The binder covers a helical face of tubulin-specific chaperone A from Tilletia. One stretch near the target's N-terminus and another near its C-terminus form this surface, which mixes small and hydrophobic side chains with polar and acidic ones.

Target sequence: MSNPILFEASSVGAQAANEAFDAYQHTLNKDADRLDHAEAKSQLIRKVRLIVDAAIDRFQEQNDDIVSPDARKEARTVAEEAVVTLLDSEGVRDLQATS

Starting binder sequence: SISLEEMLRIAERYERRVEKVDSERAERILYLLFVIIYNIEQNPEAYPFWERLFLASLEKLEREVEEEERRRQ

Predicted structure:
Amino acid sequence: MSNPILFEASSVGAQAANEAFDAYQHTLNKDADRLDHAEAKSQLIRKVRLIVDAAIDRFQEQNDDIVSPDARKEARTVAEEAVVTLLDSEGVRDLQATS
Amino acid sequence: SISLEEMLRIAERYERRVEKVDSERAERILYLLFVIIYNIEQNPEAYPFWERLFLASLEKLEREVEEEERRRQ
């Protein structure tokens, strides 16, 4: 990769997606019958953005380094794509299989 | 389970194919594959999550690359 700062920011984004997806799975397991799935997915995507921003702030603090606005935007994009990929592969298929 | 070495070989094979099809979506998915490999190296305790994401992303990448390759024929 020719841009190591962007790569590290994208890695932070992917880790944030992992944390957000685990939280979503726990919510789904507890309240599957009462859950508005479209709203839950929308809230998850919004939460992912917040988690990414907090993780990037920690990265900057721990490394005494600055993440550009472009790199932060890429990290958010990577995180959102990872979450959507996992939801498409596991969440939607699981709901269809139980019907 | 696929090994980290196999993941890297797969990603590098797709990198050559992706370069030929000029698809922004394929390039973004390929980038995610390398991010996954990096994270397994940094935190191998999360291997099951990263492998799951790698396989799901790979399936999407194959579909995208095959579609783009057909359009070029």

Every structure and binding outcome described here is a computational prediction, not a measurement. Each round makes substitutions in the best design so far, the template, and is judged against it. The first template is a helical minibinder that cannot be placed on the target with confidence.

## Round 1

With F34Y+E59K, the binder ends up with far better predicted binding, and this becomes the template. It now has a credible pose, although Y34 on helix 2 only grazes target F7 and K59 on helix 3 has no lasting partner. These contacts do not explain the gain, and neither substitution can be credited alone.

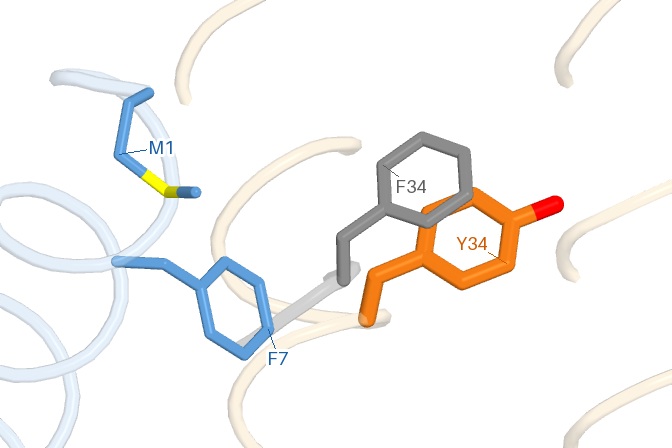
F34Y is shown near target M1 and F7, with the old side chain gray, the new one orange and target residues blue. In every panel, a dashed line is a polar contact in that particular model; only those that persist from model to model count as bonds in the text.

## Round 2

Once E15R+N43F is introduced, the binder is predicted to bind more tightly, and both substitutions are kept. Position 15 on helix 1 stays out of contact, while loop position 43, previously free, now brushes target N18. The benefit may be indirect: binder L32, Y38 and F49 gain packing against target V78, S11 and A17, respectively, though some other packing is lost.

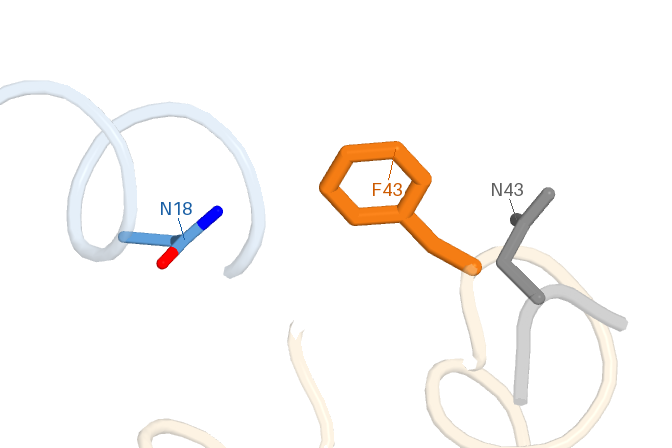
N43F is shown beside target N18.

## Round 3

Y34W+K60V is expected to weaken binding greatly, so the template stays. W34 grazes target F7 just as tyrosine did. On helix 3, valine 60 lies against target T85 and S89 but cannot make the lysine's hydrogen bond to T85. Binder R28 also loses its salt bridge to target E81, which pairs with binder R25 instead. Either polar loss could contribute.

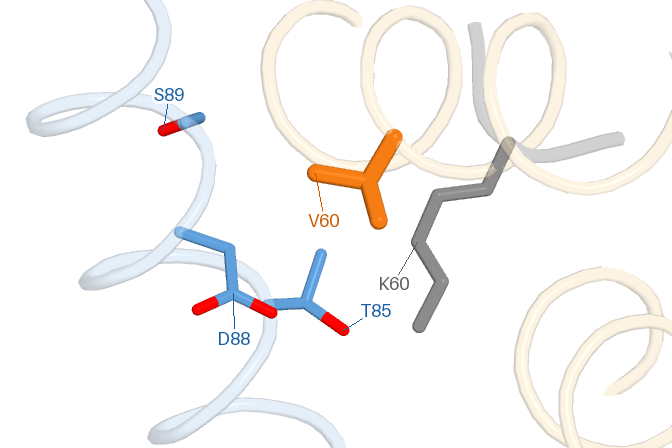
K60V is shown with target T85, D88 and S89.

## Round 4

As for I36T+F49M+S57F, predicted binding improves, giving a new template. On helix 3, S57 hardly reached target T85, whereas F57 covers both A82 and T85, a plausible gain in buried surface. M49 keeps only target N18 of the phenylalanine's partners, giving up A17, F21 and L86, and position 36 remains out of contact.

Binder R52 gains target F21 and a hydrogen bond to Q25, and binder A56 reaches target L86, while K60 loses its hydrogen bond. The credit belongs to the set.

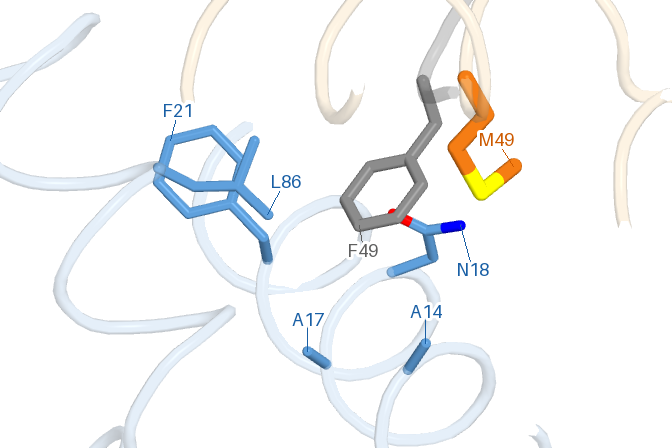
F49M is shown among target A14, A17, N18, F21 and L86.

## Round 5

Once R28H+Y31I+F57N is introduced, predicted binding is far weaker, with no reliable pose, and the template stands. Binder R28 bridged target E74 and E81, which the shorter, mostly neutral histidine is poorly suited to do. Isoleucine lacks Y31's ring against target F7 and its hydroxyl for bonding to S10. Asparagine removes the ring at 57 too, so the cause cannot be narrowed down.

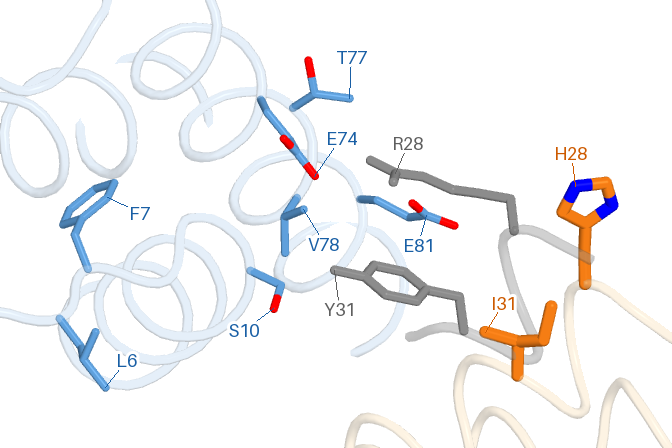
Y31I and R28H are shown with target F7, S10, E74, E81 and their neighbours.

## Round 6

V21I+F43N+M49F is expected to weaken binding and is dropped. Binder position 21 stays out of contact, position 43 loses its light touch on target Q15, and F49 adds target D22 to N18. Binder N39 also loses its hydrogen bond to target Q15. Reversing round 2's loop substitution may be the cost, but it is not isolated.

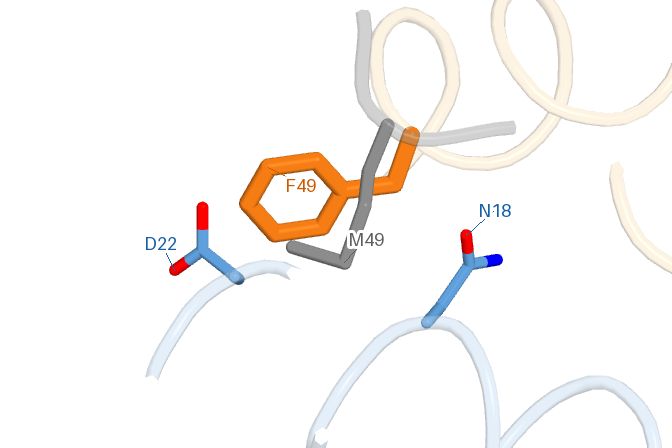
M49F is shown beside target N18 and D22.

## Round 7

With R28A+F43Y+F57Y, the binder ends up far worse in predicted binding and has no dependable placement, so the template is unchanged. The tyrosines merely add hydroxyls to rings that lay near target Q15 and against A82 and T85. Alanine removes the charge that paired with target E74 and E81, making it the likeliest culprit.

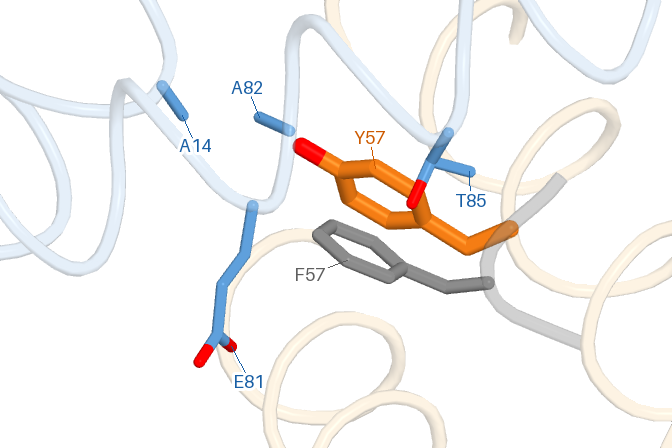
F57Y is shown with target A14, E81, A82 and T85.

## Round 8

Once Y34R+Y38L+R52P is introduced, the modelled binder is far weaker, its pose uncertain, and it is discarded. Both tyrosines touched target F7, Y34 only lightly. Binder R52 lay against target F21, L86 and E90 and hydrogen-bonded to Q25. Proline cannot reproduce that reach and may also distort helix 3.

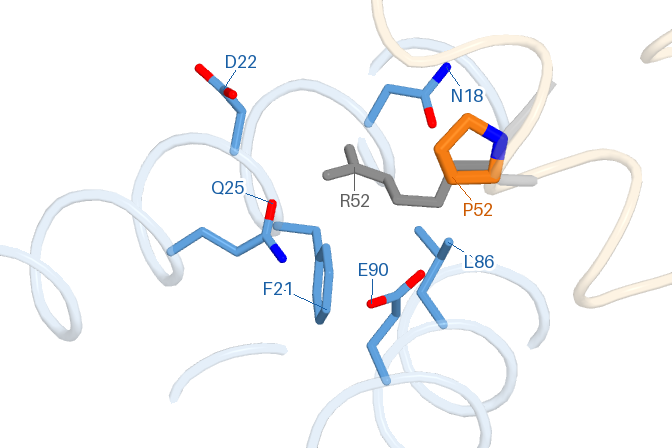
R52P, laid onto the template's pose, is shown with target F21, Q25, L86, E90 and their neighbours.

## Round 9

A46S+M49F is expected to leave binding about as it is, and is not carried forward. Loop position 46, previously free, now hydrogen-bonds to target N18, and F49 spreads over target A17, N18, F21 and L86. Binder R52 gains a salt bridge to target E90 but loses its bond to Q25, while N39 trades target Q15 for the S11 backbone. Gains and losses seem to cancel.

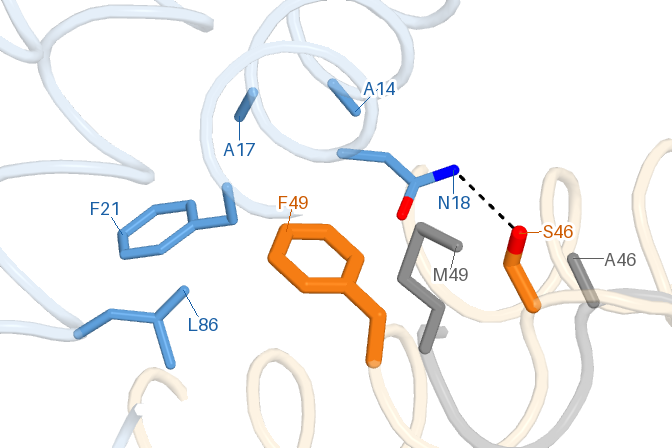
M49F and A46S are shown with target A14, A17, N18, F21 and L86.

## Round 10

As for L32R+R52M+A56K, predicted binding is far worse and no trustworthy pose emerges, so the template holds. Binder L32 rested against target V78 and E81, and A56 against T85 and L86. Long, charged side chains may crowd both spots. Methionine keeps some of R52's hydrophobic length but lacks its hydrogen-bond donors for target Q25.

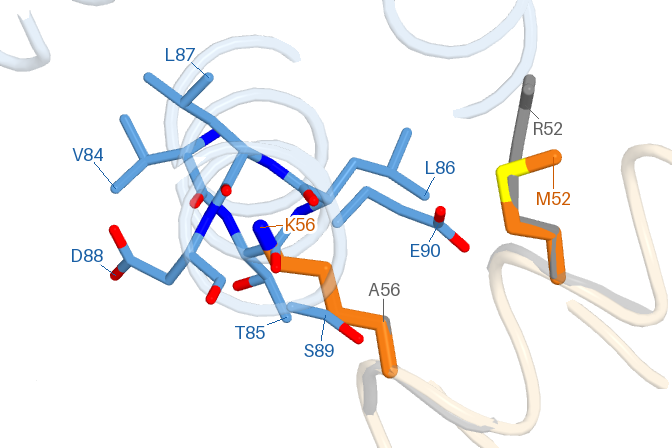
R52M and A56K, laid onto the template's pose, are shown along target V84 to E90.

## Round 11

Once R52W+A56V+F57H is introduced, predicted affinity falls sharply, the pose becomes unreliable, and the variant is set aside. All these positions lie on helix 3. Rigid tryptophan may not fit between target F21, L86 and E90, valine adds bulk against T85 and L86, and histidine offers A82 a more polar ring.

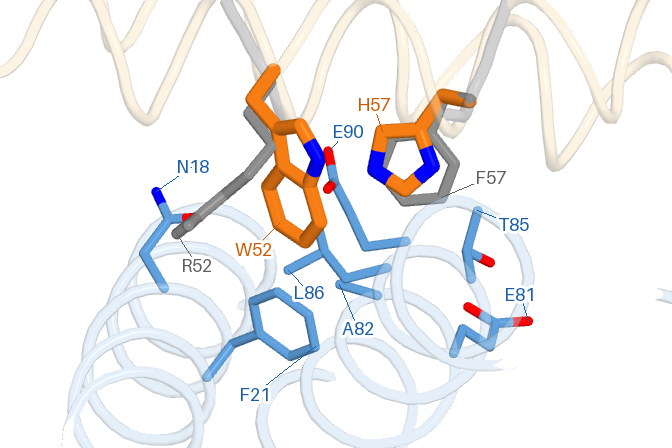
R52W and F57H, laid onto the template's pose, are shown with target F21, A82, T85, L86 and their neighbours.

## Round 12

R28S+Y38F+L53I is expected to weaken binding severely, leaving no convincing pose, and is not kept. Phenylalanine preserves the ring that met target F7, while isoleucine reshapes the helix 3 side chain facing target A82 and L86. Both are fairly conservative, which again points towards the lost R28 salt bridges.

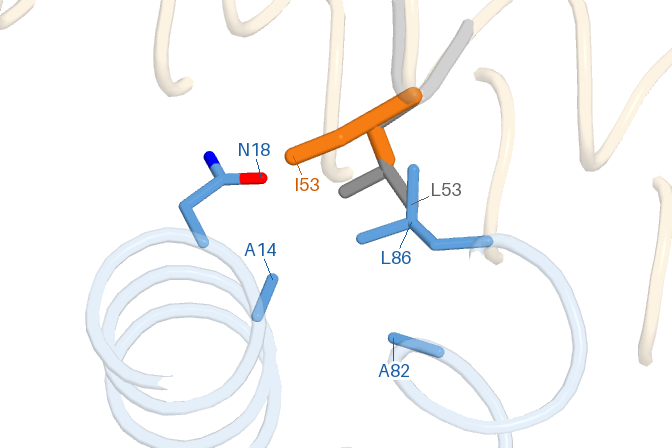
L53I, laid onto the template's pose, is shown with target A14, N18, A82 and L86.

## Round 13

With Q42N+M49F, the binder ends up binding about as well as before in the prediction, and the template is retained. Position 42 on helix 2, previously free, now skims target S11, and F49 again covers target A17, N18, F21 and L86. Binder Y38 gains a hydrogen bond to target E8, but R52 loses target F21 and Q25. Together with round 9, this suggests position 49 accepts either phenylalanine or methionine.

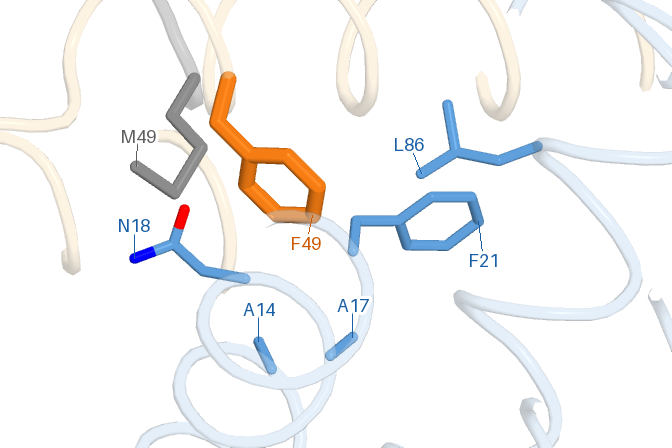
M49F is shown among target A14, A17, N18, F21 and L86.

## Round 14

Once Y31N+R52T is introduced, the binder is computed to be far weaker and cannot be confidently placed, so neither substitution stays. Asparagine can hydrogen-bond but lacks the ring that covered target F7 and S10. Threonine is probably too short to span target F21, Q25 and L86. Helices 2 and 3 thus each give up a likely anchor.

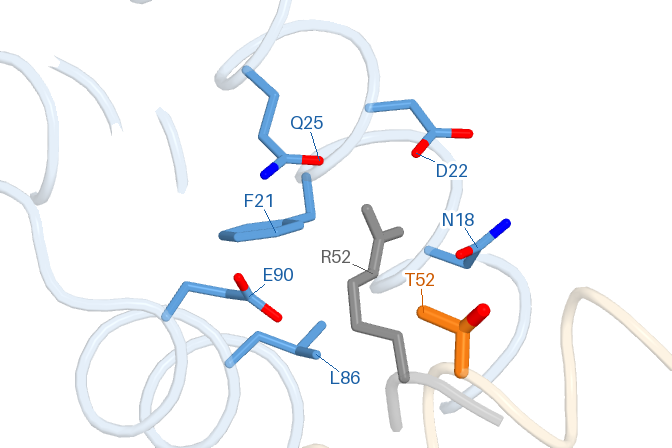
R52T is shown with target F21, Q25, L86, E90 and their neighbours.

## Round 15

L32N+V35N+R52I is expected to reduce binding greatly, with no credible pose, and is dropped. On helix 2, polar amides replace the hydrophobic side chains that met target V78 and E81 (from L32) and F7 and S10 (from V35), and amides are costly to bury. Isoleucine 52 has neither arginine's reach nor a donor for target Q25.

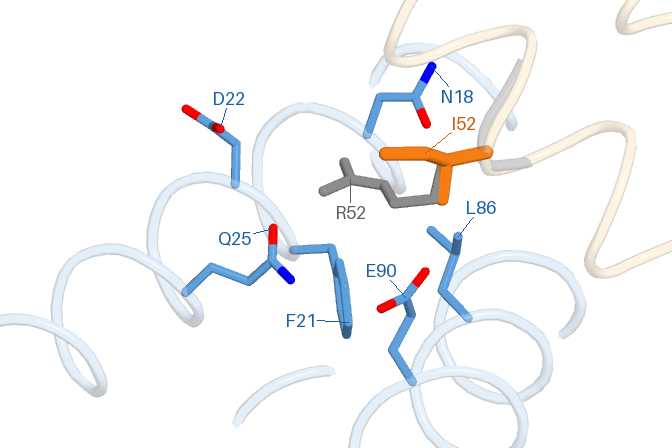
R52I, laid onto the template's pose, is shown with target F21, Q25, L86, E90 and their neighbours.

## Round 16

As for L32Y+F43L+R63I, predicted binding ends up far worse, and the template remains. Y32 keeps the leucine's partners, target V78 and E81, and even hydrogen-bonds to E81. Position 43 loses its slight contact with target Q15, and position 63 stays free. Binder Y31 comes away from target F7 and N39 loses its bond to Q15, so the larger residue at 32 may unseat helix 2.

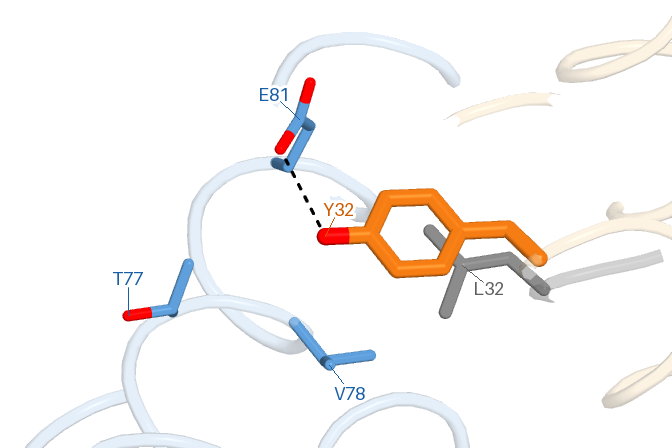
L32Y is shown with target T77, V78 and E81.

## Round 17

Once N39D+R52K is introduced, predicted binding is much weaker and the pose is in doubt, so the pair is discarded. Binder N39 hydrogen-bonded to target S11 and Q15, and aspartate removes its side-chain donor while adding negative charge near an acidic surface. Lysine keeps R52's charge but not its flat guanidinium group. Either seemingly mild change could be responsible.

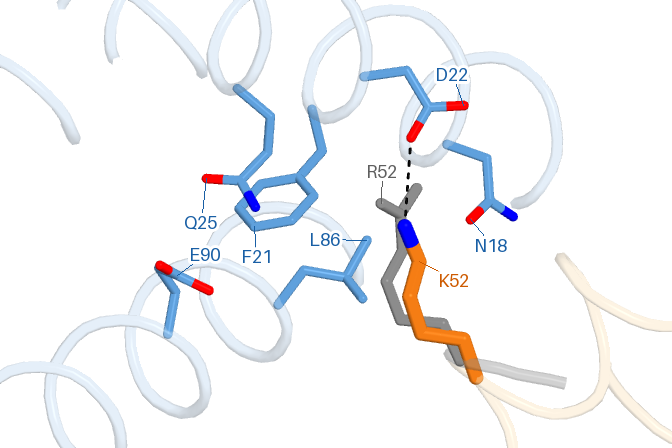
R52K is shown with target F21, Q25, L86, E90 and their neighbours.

## Round 18

F43K+R52Q is expected to weaken binding drastically, with no secure pose, and the template is unchanged. F43 only brushed target Q15. Glutamine 52 could still hydrogen-bond to target Q25 in principle, but it is shorter than arginine and offers no charge near E90. Since losing F43 left a pose intact in rounds 6 and 16, position 52 is the stronger suspect.

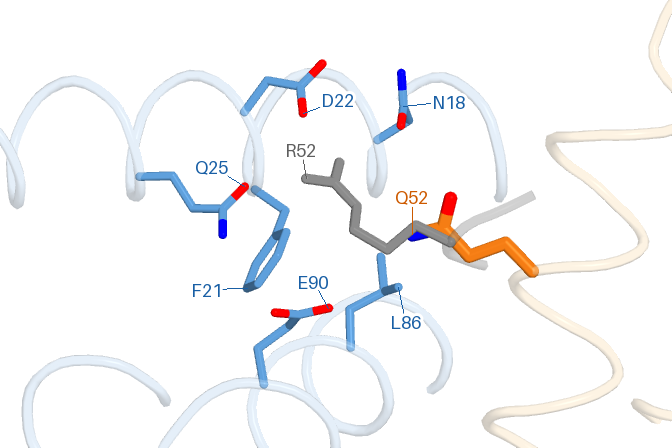
R52Q is shown with target F21, Q25, L86, E90 and their neighbours.

## Round 19

With R28N+M49N+F57L, the binder ends up far worse in predicted binding, and the variant is not adopted. The pose shifts. N28 makes no lasting contact in place of the salt bridges to target E74 and E81, and L57 keeps target T85 but not A82. N49 moves from target N18 to F21 and hydrogen-bonds to Q25, while binder R52 loses that bond and A56 leaves target T85 and L86. The new contacts apparently do not make up for the old.

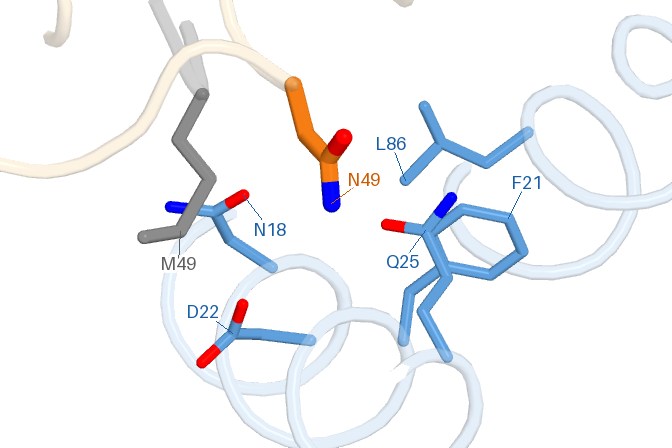
M49N is shown with target N18, F21, D22, Q25 and L86.

## What the predictions favor

The best design is the template from round 4, carrying E15R+F34Y+I36T+N43F+F49M+S57F+E59K. It has a confidently modelled interface and far better predicted binding than the start.

Final binder sequence: SISLEEMLRIAERYRRRVEKVDSERAERILYLLYVTIYNIEQFPEAYPMWERLFLAFLKKLEREVEEEERRRQ

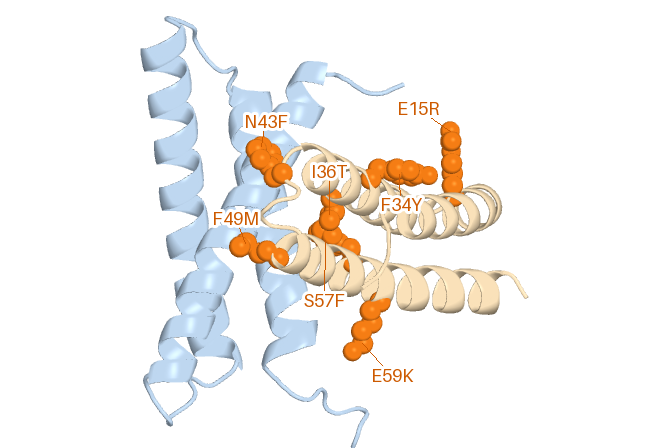
The final complex has the target in pale blue, the binder in pale orange and the side chains that differ from the start as orange spheres.

Binder helices 2 and 3 carry the interface, although no substitution was tested alone, so individual preferences are inferred. On helix 2, the predictions favor arginine at 28 for target E74 and E81, tyrosine at 31 for F7 and S10, and a neutral amide at 39 for S11 and Q15. Between them, modest hydrophobic residues at binder 32 and 35 and a ring at 38 cover target V78 and F7.

On helix 3, they favor arginine at 52, reaching across target F21, Q25, L86 and E90. Binder L53, a small residue at 56 and phenylalanine at 57 cover the target's A82, T85 and L86 patch, with binder K60 at its edge and W50 against target A14 and Q15. Position 49 takes methionine or phenylalanine, and phenylalanine at 43 is worth keeping despite its slight contact.

The predictions argue most consistently against replacing either arginine, 28 or 52, since every variant that does so fares far worse. They also disfavor bulky or charged residues at 32 and 56, and polar replacements for the hydrophobic side chains of helix 2.